The target was a nucleotidyltransferase family protein from Weissella cibaria: MIYAVSDIALKIAPIAKEFDVKKMILLGSYARGEATAESDIDFLYQHEGSKVKGLLSVERFRQALEQALGKRVDLISMESLDVAYNQEQRKFIVDGIQSNEEIVFGL

The starting binder was an antibody Fv: VH: EVQLVESGAEVKKPGSSVKVSCKASGGTFSDYLFSWVRQAPGQGLEWMGRIFPEIDAARYAQKFQGRVTITADESTSTAYMELSSLRSEDTAVYYCARSPPDDEGGALDYWGQGTTVTVSS VL: QSALTQPASVSGSLGQSVTISCTGTSSDIGGYGYVSWYQQHPGKAPNLMIYDTNRASGVSNRFSGSKSGNTASLTISGLQAEDEADYYCSSLDLTARTVFGGGTKLTVL

This is the structural model for those sequences.
């Protein structure tokens, strides 16, 4: 099964609210329109001000998203992208966001 | 009293697999995160992965993705790490370690005694 | 691809102080901000010394941890012979995976 972006947004909204996450952005193959039935769903999320503070809470958040979507989920903190230490590795992620930004939750 | 007791030393041939156990006592097993950390002779510490038994969630270091499987058995309070397709560079001491339930930083406050795994032909 | 950079070795004389640095190269310290420190004597499992900026239970007040920006520091005052060991810092990367620094060998002169 390959989700439409609008279906992803609907399914994750109550989970983002539960964890006080203010913003989520779709990344990876789903954002590029290249997803397959085997594709993971990759999100960038805003962790500042949320209940997602570190190790245990990230695992709980990821698992809640996986249960809602029935797919593996990878999470990247938005705040961590602001601390890019090398241009080449971070440029690929940043260019992907600018070209294919899919905001799927926002307050 | 917290204790993490690991299974005994193993000698393995290249291409085989090893499964190390870690029996935990002290506290409720499912409340804690368990990590596996290895150390090759003369080398530093290398995190392999972890499991959160409460939700059966495992996460692995990229280097080991596809070769490592970490599981937990709540009924025996035991975590397991299985490493497949062994190579000589997998010769190391393998530690299990526990994170406290309230710590979001992943501090490893209790460690097993270590299990020596030797991979040789 | 070292995510946390530590000096390979440091030395100090009995009774003096030393500081061991741990610098994240990106989001490891700056992402979630947590740093832990471990002491390891030869042939033994590591011991947690500092988590975040707190001393672990039973750890001497000669050990203190601090952090500023992308750098954490372990300071050992009043050096004793028993402090001679390997020291590792640890943090979470941006995907909440644990990373260790390369380790620092402390020699007490």
């Amino acid at each position: 099964m390959i989700y439409a972006v609008s279906d992803i947004a609907l399914k994750i909204a109550p989970i983002a609210k539960e964890f006080d996450v203010k913003k989520m952005i779709l990344l990876g193959s789903y954002a590029r329109g290249e997803a397959t039935a085997e594709s993971d769903i990759d999100f960038l999320y805003q962790h500042e001000g949320s209940k997602v503070k570190g190790l245990l809470s990230v695992e709980r958040f990821r698992q809640a998203l996986e249960q809602a979507l029935g797919k593996r989920v990878d999470l990247i903190s938005m705040e961590s992208l602001d601390v890019a230490y090398n241009q080449e590795q971070r440029k690929f992620i940043v260019d992907g966001i600018q070209s294919n930004e899919e905001i799927v939750f926002g307050l | 009293e917290v204790q993490l007791v690991e299974s005994g030393a193993e000698v393995k041939k290249p291409g085989s697999s090893v499964k190390v156990s870690c029996k935990a006592s002290g506290g409720t097993f499912s409340d804690y995160l368990f990590s596996w950390v290895r150390q090759a002779p003369g080398q530093g510490l290398e995190w392999m992965g972890r499991i959160f038994p409460e939700i059966d969630a495992a996460r692995y270091a990229q280097k080991f993705q596809g070769r490592v499987t970490i599981t937990a058995d709540e009924s025996t309070s035991t975590a397991y790490m299985e490493l497949s397709s062994l190579r000589s560079e997998d010769t190391a001491v393998y530690y299990c370690a526990r994170s406290p339930p309230d710590d979001e930083g992943g501090a490893l406050d209790y460690w097993g005694q270590g299990t020596t795994v030797t991979v040789s032909s | 691809q070292s995510a946390l950079t530590q000096p390979a070795s440091v030395s100090g004389s009995l009774g003096q102080s030393v500081t061991i640095s741990c610098t994240g190269t990106s989001s490891d310290i700056g992402g979630y901000g947590y740093v832990s420190w471990y002491q390891q004597h030869p042939g033994k499992a590591p011991n947690l010394m500092i988590y975040d900026t707190n001393r672990a239970s039973g750890v001497s007040n000669r050990f203190s941890g601090s952090k500023s920006g992308n750098t954490a520091s372990l300071t050992i005052s009043g050096l004793q012979a028993e402090d001679e060991a390997d020291y590792y810092c640890s943090s979470l990367d941006l995907t909440a995976r644990t990373v260790f620094g390369g380790g620092t060998k402390l020699t007490v002169l």

The site centered on the target's helix from L55 to Q63, the loop before it, and strand residues Y45 and D74 to S77. Numbering is sequential along each chain; binder residues are marked VH or VL, and unmarked residues are the target's. All structures and binding effects here came from computation rather than experiment.

## Variant 1: VH 55

The substitution was I to T at VH position 55, where isoleucine contacted E59 and Q63. Predicted affinity hardly changed, so the starting design stayed. Threonine kept only the packing against Q63, suggesting that the other contacts mattered little.

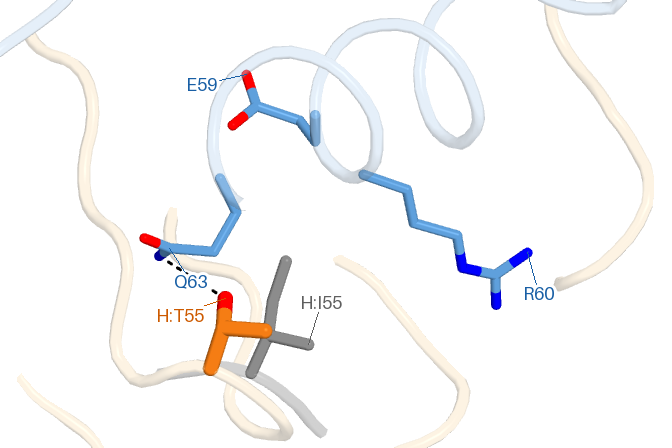
VH I55 to T near E59, R60 and Q63, with the old side chain gray, the new one orange and target residues blue. Here and below, any dashes link polar atoms that lie close in one sampled model; the text counts only contacts that most of the models share.

## Variant 2: VL 26 and 94

VL received S to R at position 26 and L to Q at position 94. The serine had grazed V83 and Y85, while the leucine lay against I76 and S80. The pair was expected to enhance affinity and was carried forward. Arginine reached S80 and L81 and hydrogen-bonded to the E79 backbone; glutamine retained I76 and formed a backbone hydrogen bond with S77. Either could explain the gain.

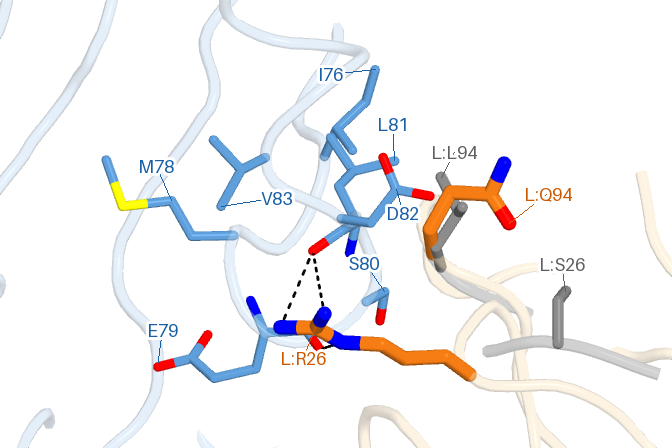
VL S26 to R and VL L94 to Q, with I76 and M78 through V83.

## Variant 3: VH 59, VL 94

R to N at VH position 59, which touched R62, accompanied Q to H at VL position 94, which contacted I76 and S77. They were predicted to be tolerated, without benefit, and were not kept. The binder shifted, losing the S77 bond and VH R50's salt bridge to E59. Relief of repulsion with R62 may have compensated.

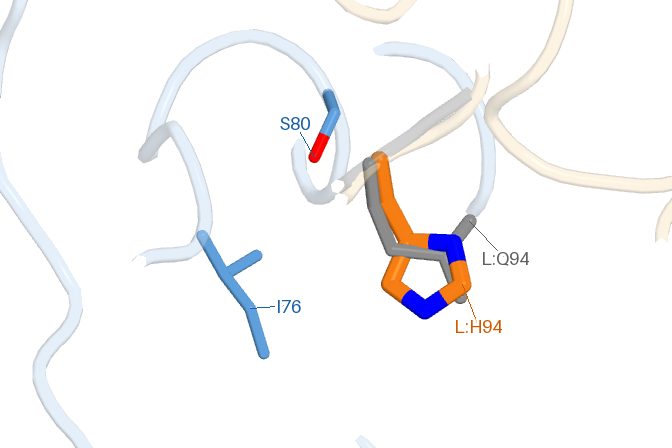
VL Q94 to H near I76 and S80, with the old binder overlaid on the new pose.

## Variant 4: VH 54, 59 and 106

VH received E to D at position 54, R to Y at position 59 and G to M at position 106. The old residues, respectively, paired with R60, touched R62 and brushed L55. Predicted affinity decreased sharply, and the variant was dropped. No reliable pose emerged, so contacts could not explain the loss.

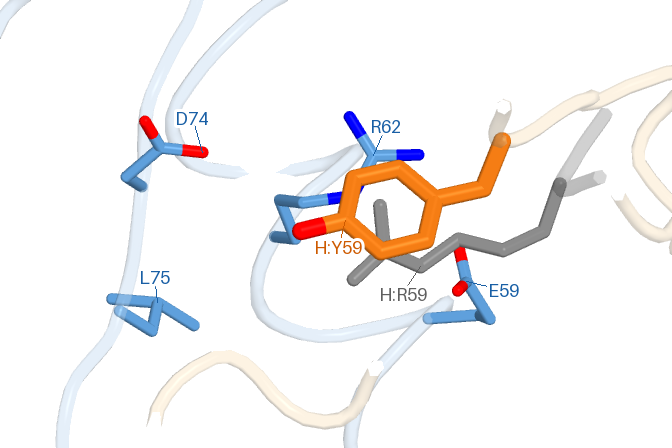
VH R59 to Y among E59, R62, D74 and L75.

## Variant 5: VL 32

Y to P at VL position 32 removed a ring that hydrogen-bonded to Y45 and contacted H47, K53, G54, V58 and S77. The variant was predicted to bind better and became the best design so far. Proline made no lasting contact, but the binder moved, bringing VH A57 onto Q63 and VL D28 into a hydrogen bond with S77. The benefit was probably indirect, perhaps through a reshaped loop.

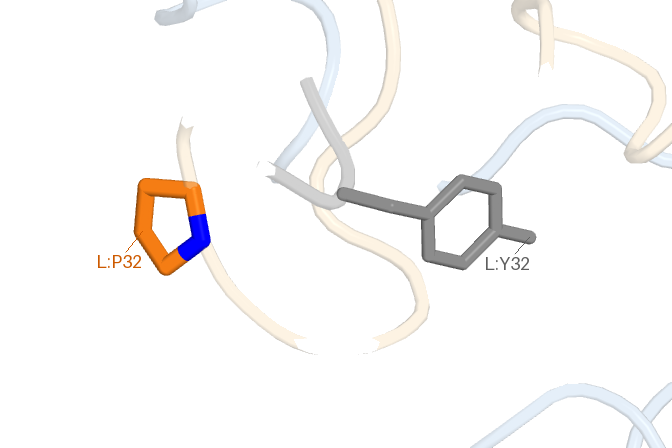
VL Y32 to P, with the old binder overlaid on the new pose.

## Variant 6: VH 50 and 55, VL 92

This variant combined R to H at VH position 50, I to N at VH position 55 and L to F at VL position 92. Arginine had paired with E59 and, like leucine, touched L55; isoleucine had contacted R60 and Q63. The set was predicted to be very damaging and was discarded. Histidine touched E59 without a salt bridge, asparagine kept only Q63, and phenylalanine met G54 and L55. Lost charge pairing or crowding around L55 may have been responsible.

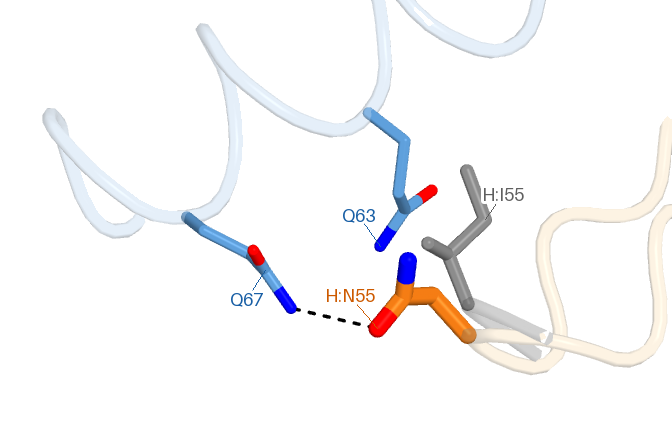
VH I55 to N near Q63 and Q67, with the old binder overlaid on the new pose.

## Variant 7: VL 96

A to Y at VL position 96 enlarged a residue that scarcely reached L55 and V58. Predicted affinity stayed level, and the design was left unchanged. Tyrosine packed against both and hydrogen-bonded to Y45, but a shift in pose cost VH R50 its contacts, possibly cancelling the benefit.

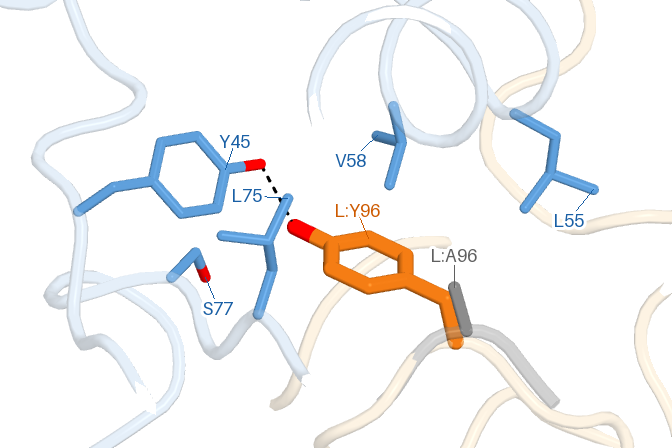
VL A96 to Y beside Y45, L55 and V58.

## Variant 8: VL 97

R to D at VL position 97 reversed a charge paired with D74. The substitution was predicted to be tolerated but was not adopted. Aspartate made no stable contact, suggesting that the salt bridge contributed little.

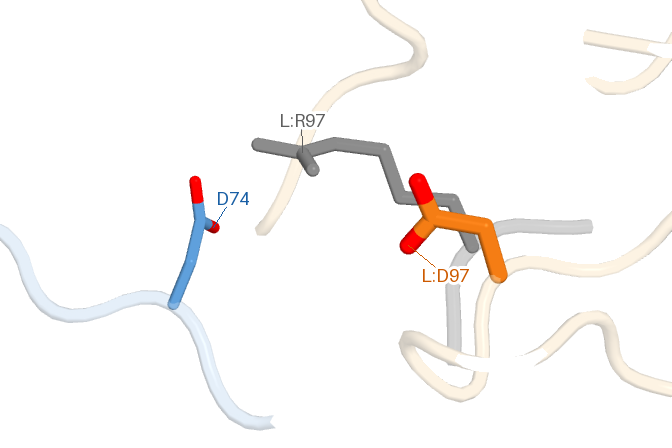
VL R97 to D near D74.

## Variant 9: VH 101, VL 94 and 96

P to A at VH position 101 joined Q to L at VL position 94 and A to Y at VL position 96. Proline had skimmed L56, glutamine had contacted I76 and Q89, and alanine had grazed L55 and V58. Predicted affinity increased, making this the best design so far.

In a shifted pose, VH A101 packed against L56 and formed a backbone hydrogen bond with it, VL L94 retained I76, and VL Y96 engaged Y45, L55 and V58. Removing proline may have let the loop settle against the helix. Tyrosine alone had been neutral, so the gain apparently required at least one accompanying substitution.

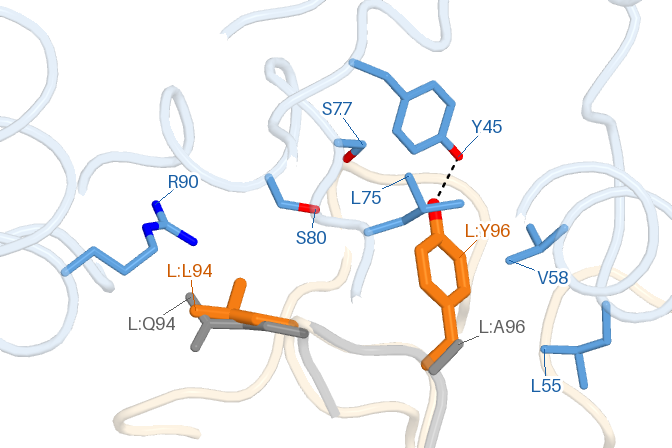
VL Q94 to L and VL A96 to Y, near Y45, L55, V58 and S80.

## Variant 10: VH 105, VL 97

G to P at VH position 105, lightly touching L55, came with R to N at VL position 97, the partner of D74. The pair was expected to reduce affinity and was rejected. Neither new residue held a contact, and VH D102 and VH D103 lost hydrogen bonds to L55. Since the arginine had earlier been dispensable, loop distortion by proline seemed the likelier cause.

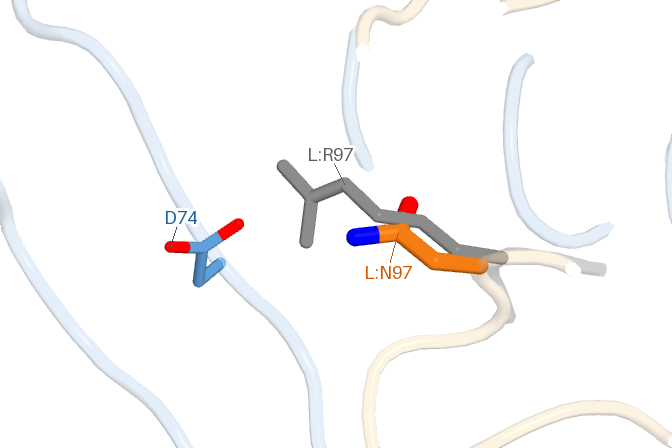
VL R97 to N near D74.

## Variant 11: VH 33 and 101, VL 96

The substitutions were L to A at VH position 33, A to S at VH position 101 and Y to N at VL position 96. Leucine had touched L55, alanine L56, and tyrosine Y45, L55 and V58. The variant was predicted to bind worse and was set aside. Serine preserved the L56 contacts, but VH A33 lost touch and asparagine reached only L55, pointing to poorer hydrophobic packing.

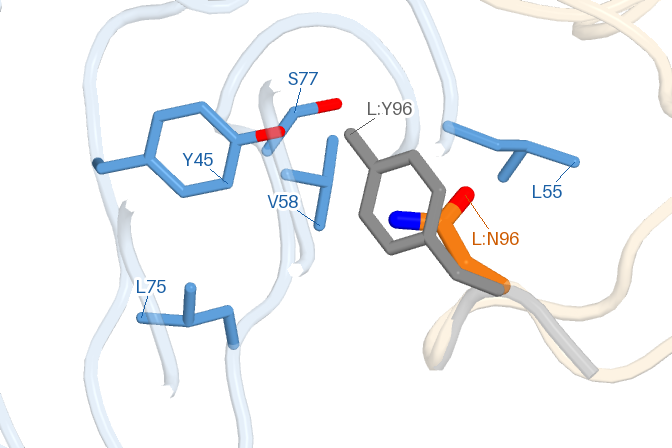
VL Y96 to N beside Y45, L55 and V58.

## Variant 12: VH 52

F to R at VH position 52 replaced a ring lying against L55, L56 and E59. It was expected to reduce affinity greatly, so phenylalanine stayed. Arginine still touched L56 but placed its positive charge near R60, a likely source of repulsion.

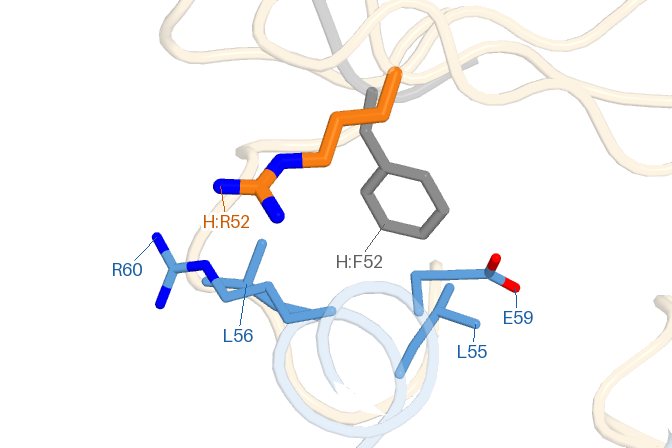
VH F52 to R among L55, L56, E59 and R60.

## Variant 13: VL 26

R to S at VL position 26 removed an arginine that by now only brushed N86. Predicted affinity was essentially unchanged, and arginine remained. Serine just grazed R90, consistent with a peripheral position in this pose.

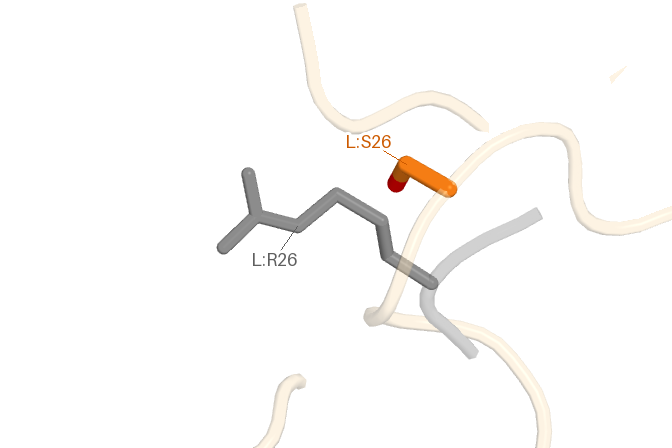
VL R26 to S, with the old binder overlaid on the new pose.

## Variant 14: VH 52

F to S at VH position 52 exchanged the ring contacting L55, L56 and E59 for a small polar group. This was predicted to be tolerated, though it was not retained. Serine made little contact, while VH R50 regained its salt bridge to E59. Arginine's earlier penalty therefore probably reflected its charge or shape more than the missing ring.

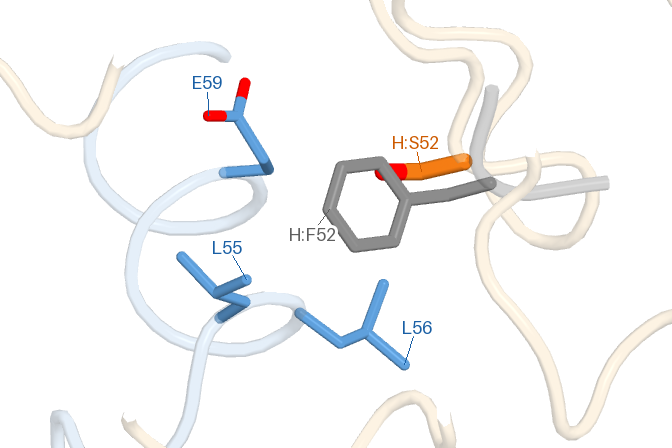
VH F52 to S beside L55, L56 and E59.

## Variant 15: VL 29

I to L at VL position 29 altered a residue without persistent target contact. The variant was predicted to bind about equally well and was not taken forward. Leucine also stayed off the target, which probably explained the indifference.

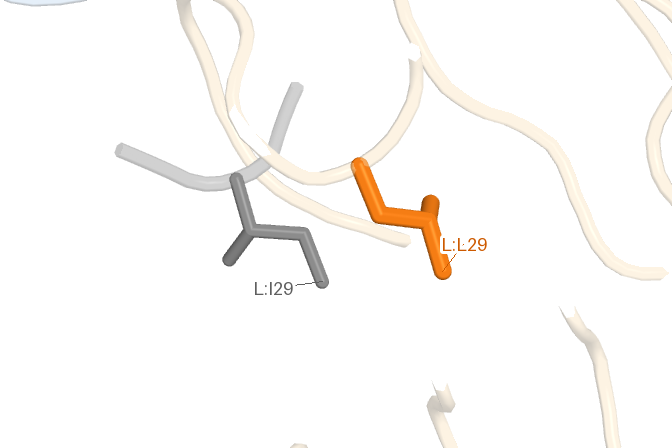
VL I29 to L, with the old binder overlaid on the new pose.

## Variant 16: VH 59, VL 26

R to V at VH position 59, which touched R62 and paired with D74, accompanied R to T at VL position 26, which skimmed N86. Predicted affinity held steady, and neither was kept. Both new residues made only glancing contacts. Reduced repulsion with R62 may have balanced the lost salt bridge.

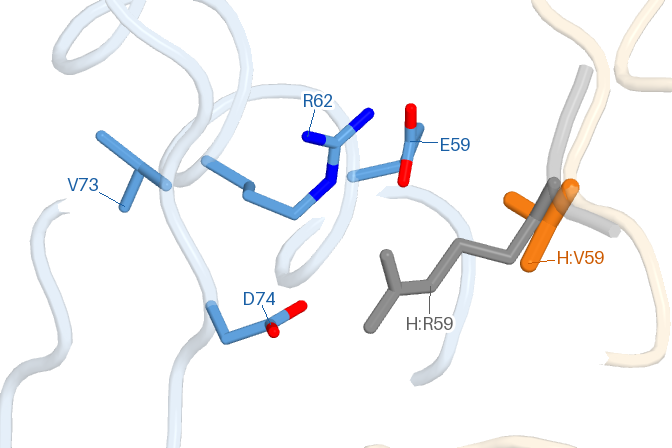
VH R59 to V among E59, R62, V73 and D74.

## Variant 17: VH 101 and 104, VL 26

A to H at VH position 101 and E to W at VH position 104 came with R to T at VL position 26. Alanine had held L56, glutamate had brushed K53 through L55, and arginine had grazed N86. The combination was predicted to be damaging and was dropped. Histidine retained L56, threonine remained peripheral, and tryptophan packed against H47 and V52 through G54. However, VH D102 lost its hold on G54, suggesting that added bulk disturbed the loop.

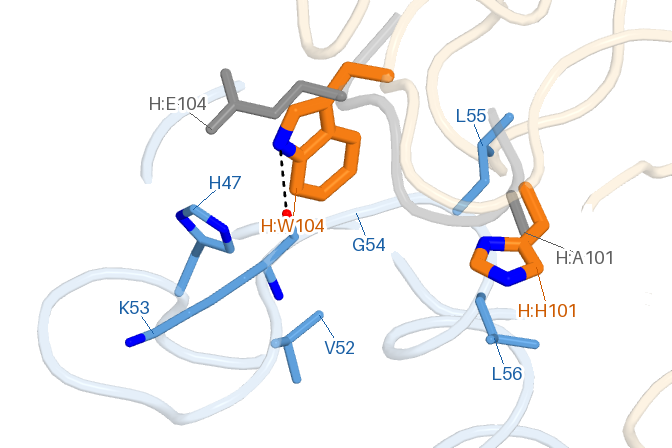
VH E104 to W and VH A101 to H, with H47 and V52 through L56.

## What the predictions favored

The best design overall, variant 9, was predicted to bind far better than the start: VH: EVQLVESGAEVKKPGSSVKVSCKASGGTFSDYLFSWVRQAPGQGLEWMGRIFPEIDAARYAQKFQGRVTITADESTSTAYMELSSLRSEDTAVYYCARSPADDEGGALDYWGQGTTVTVSS VL: QSALTQPASVSGSLGQSVTISCTGTRSDIGGPGYVSWYQQHPGKAPNLMIYDTNRASGVSNRFSGSKSGNTASLTISGLQAEDEADYYCSSLDLTYRTVFGGGTKLTVL

It differed from the start by VH A101, VL R26, VL P32 and VL Y96.

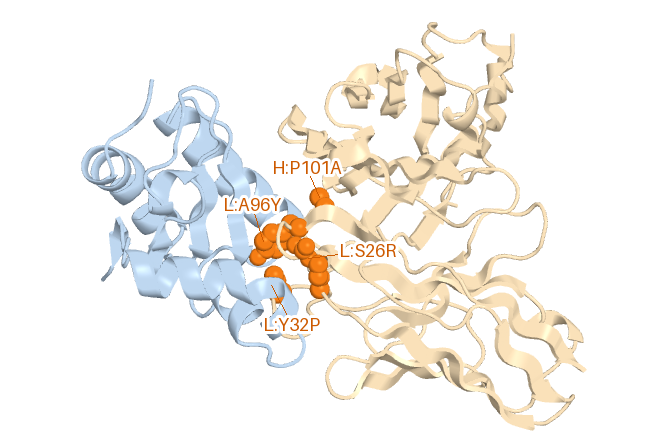
The final complex, with the target pale blue, the binder pale orange and side chains that differ from the start as orange spheres.

The predictions favored hydrophobic cover for L55, L56 and V58, supplied by VH L33, VH I55, VL L92 and VL Y96, whose hydroxyl reached Y45. They also favored a VH loop fitted to the start of the helix, with a small residue at position 101 and aspartate at 102 hydrogen-bonding to the backbone of G54 through S57. Proline was preferred to tyrosine at VL position 32 despite making no steady contact.

VH position 52 accepted phenylalanine or serine, but arginine near R60 was strongly disfavored. Either salt bridge to D74 appeared expendable. Less certainly, because these substitutions came in groups, the predictions argued against proline at VH position 105, bulk at VH positions 101 and 104, and smaller side chains at VH position 33 and VL position 96.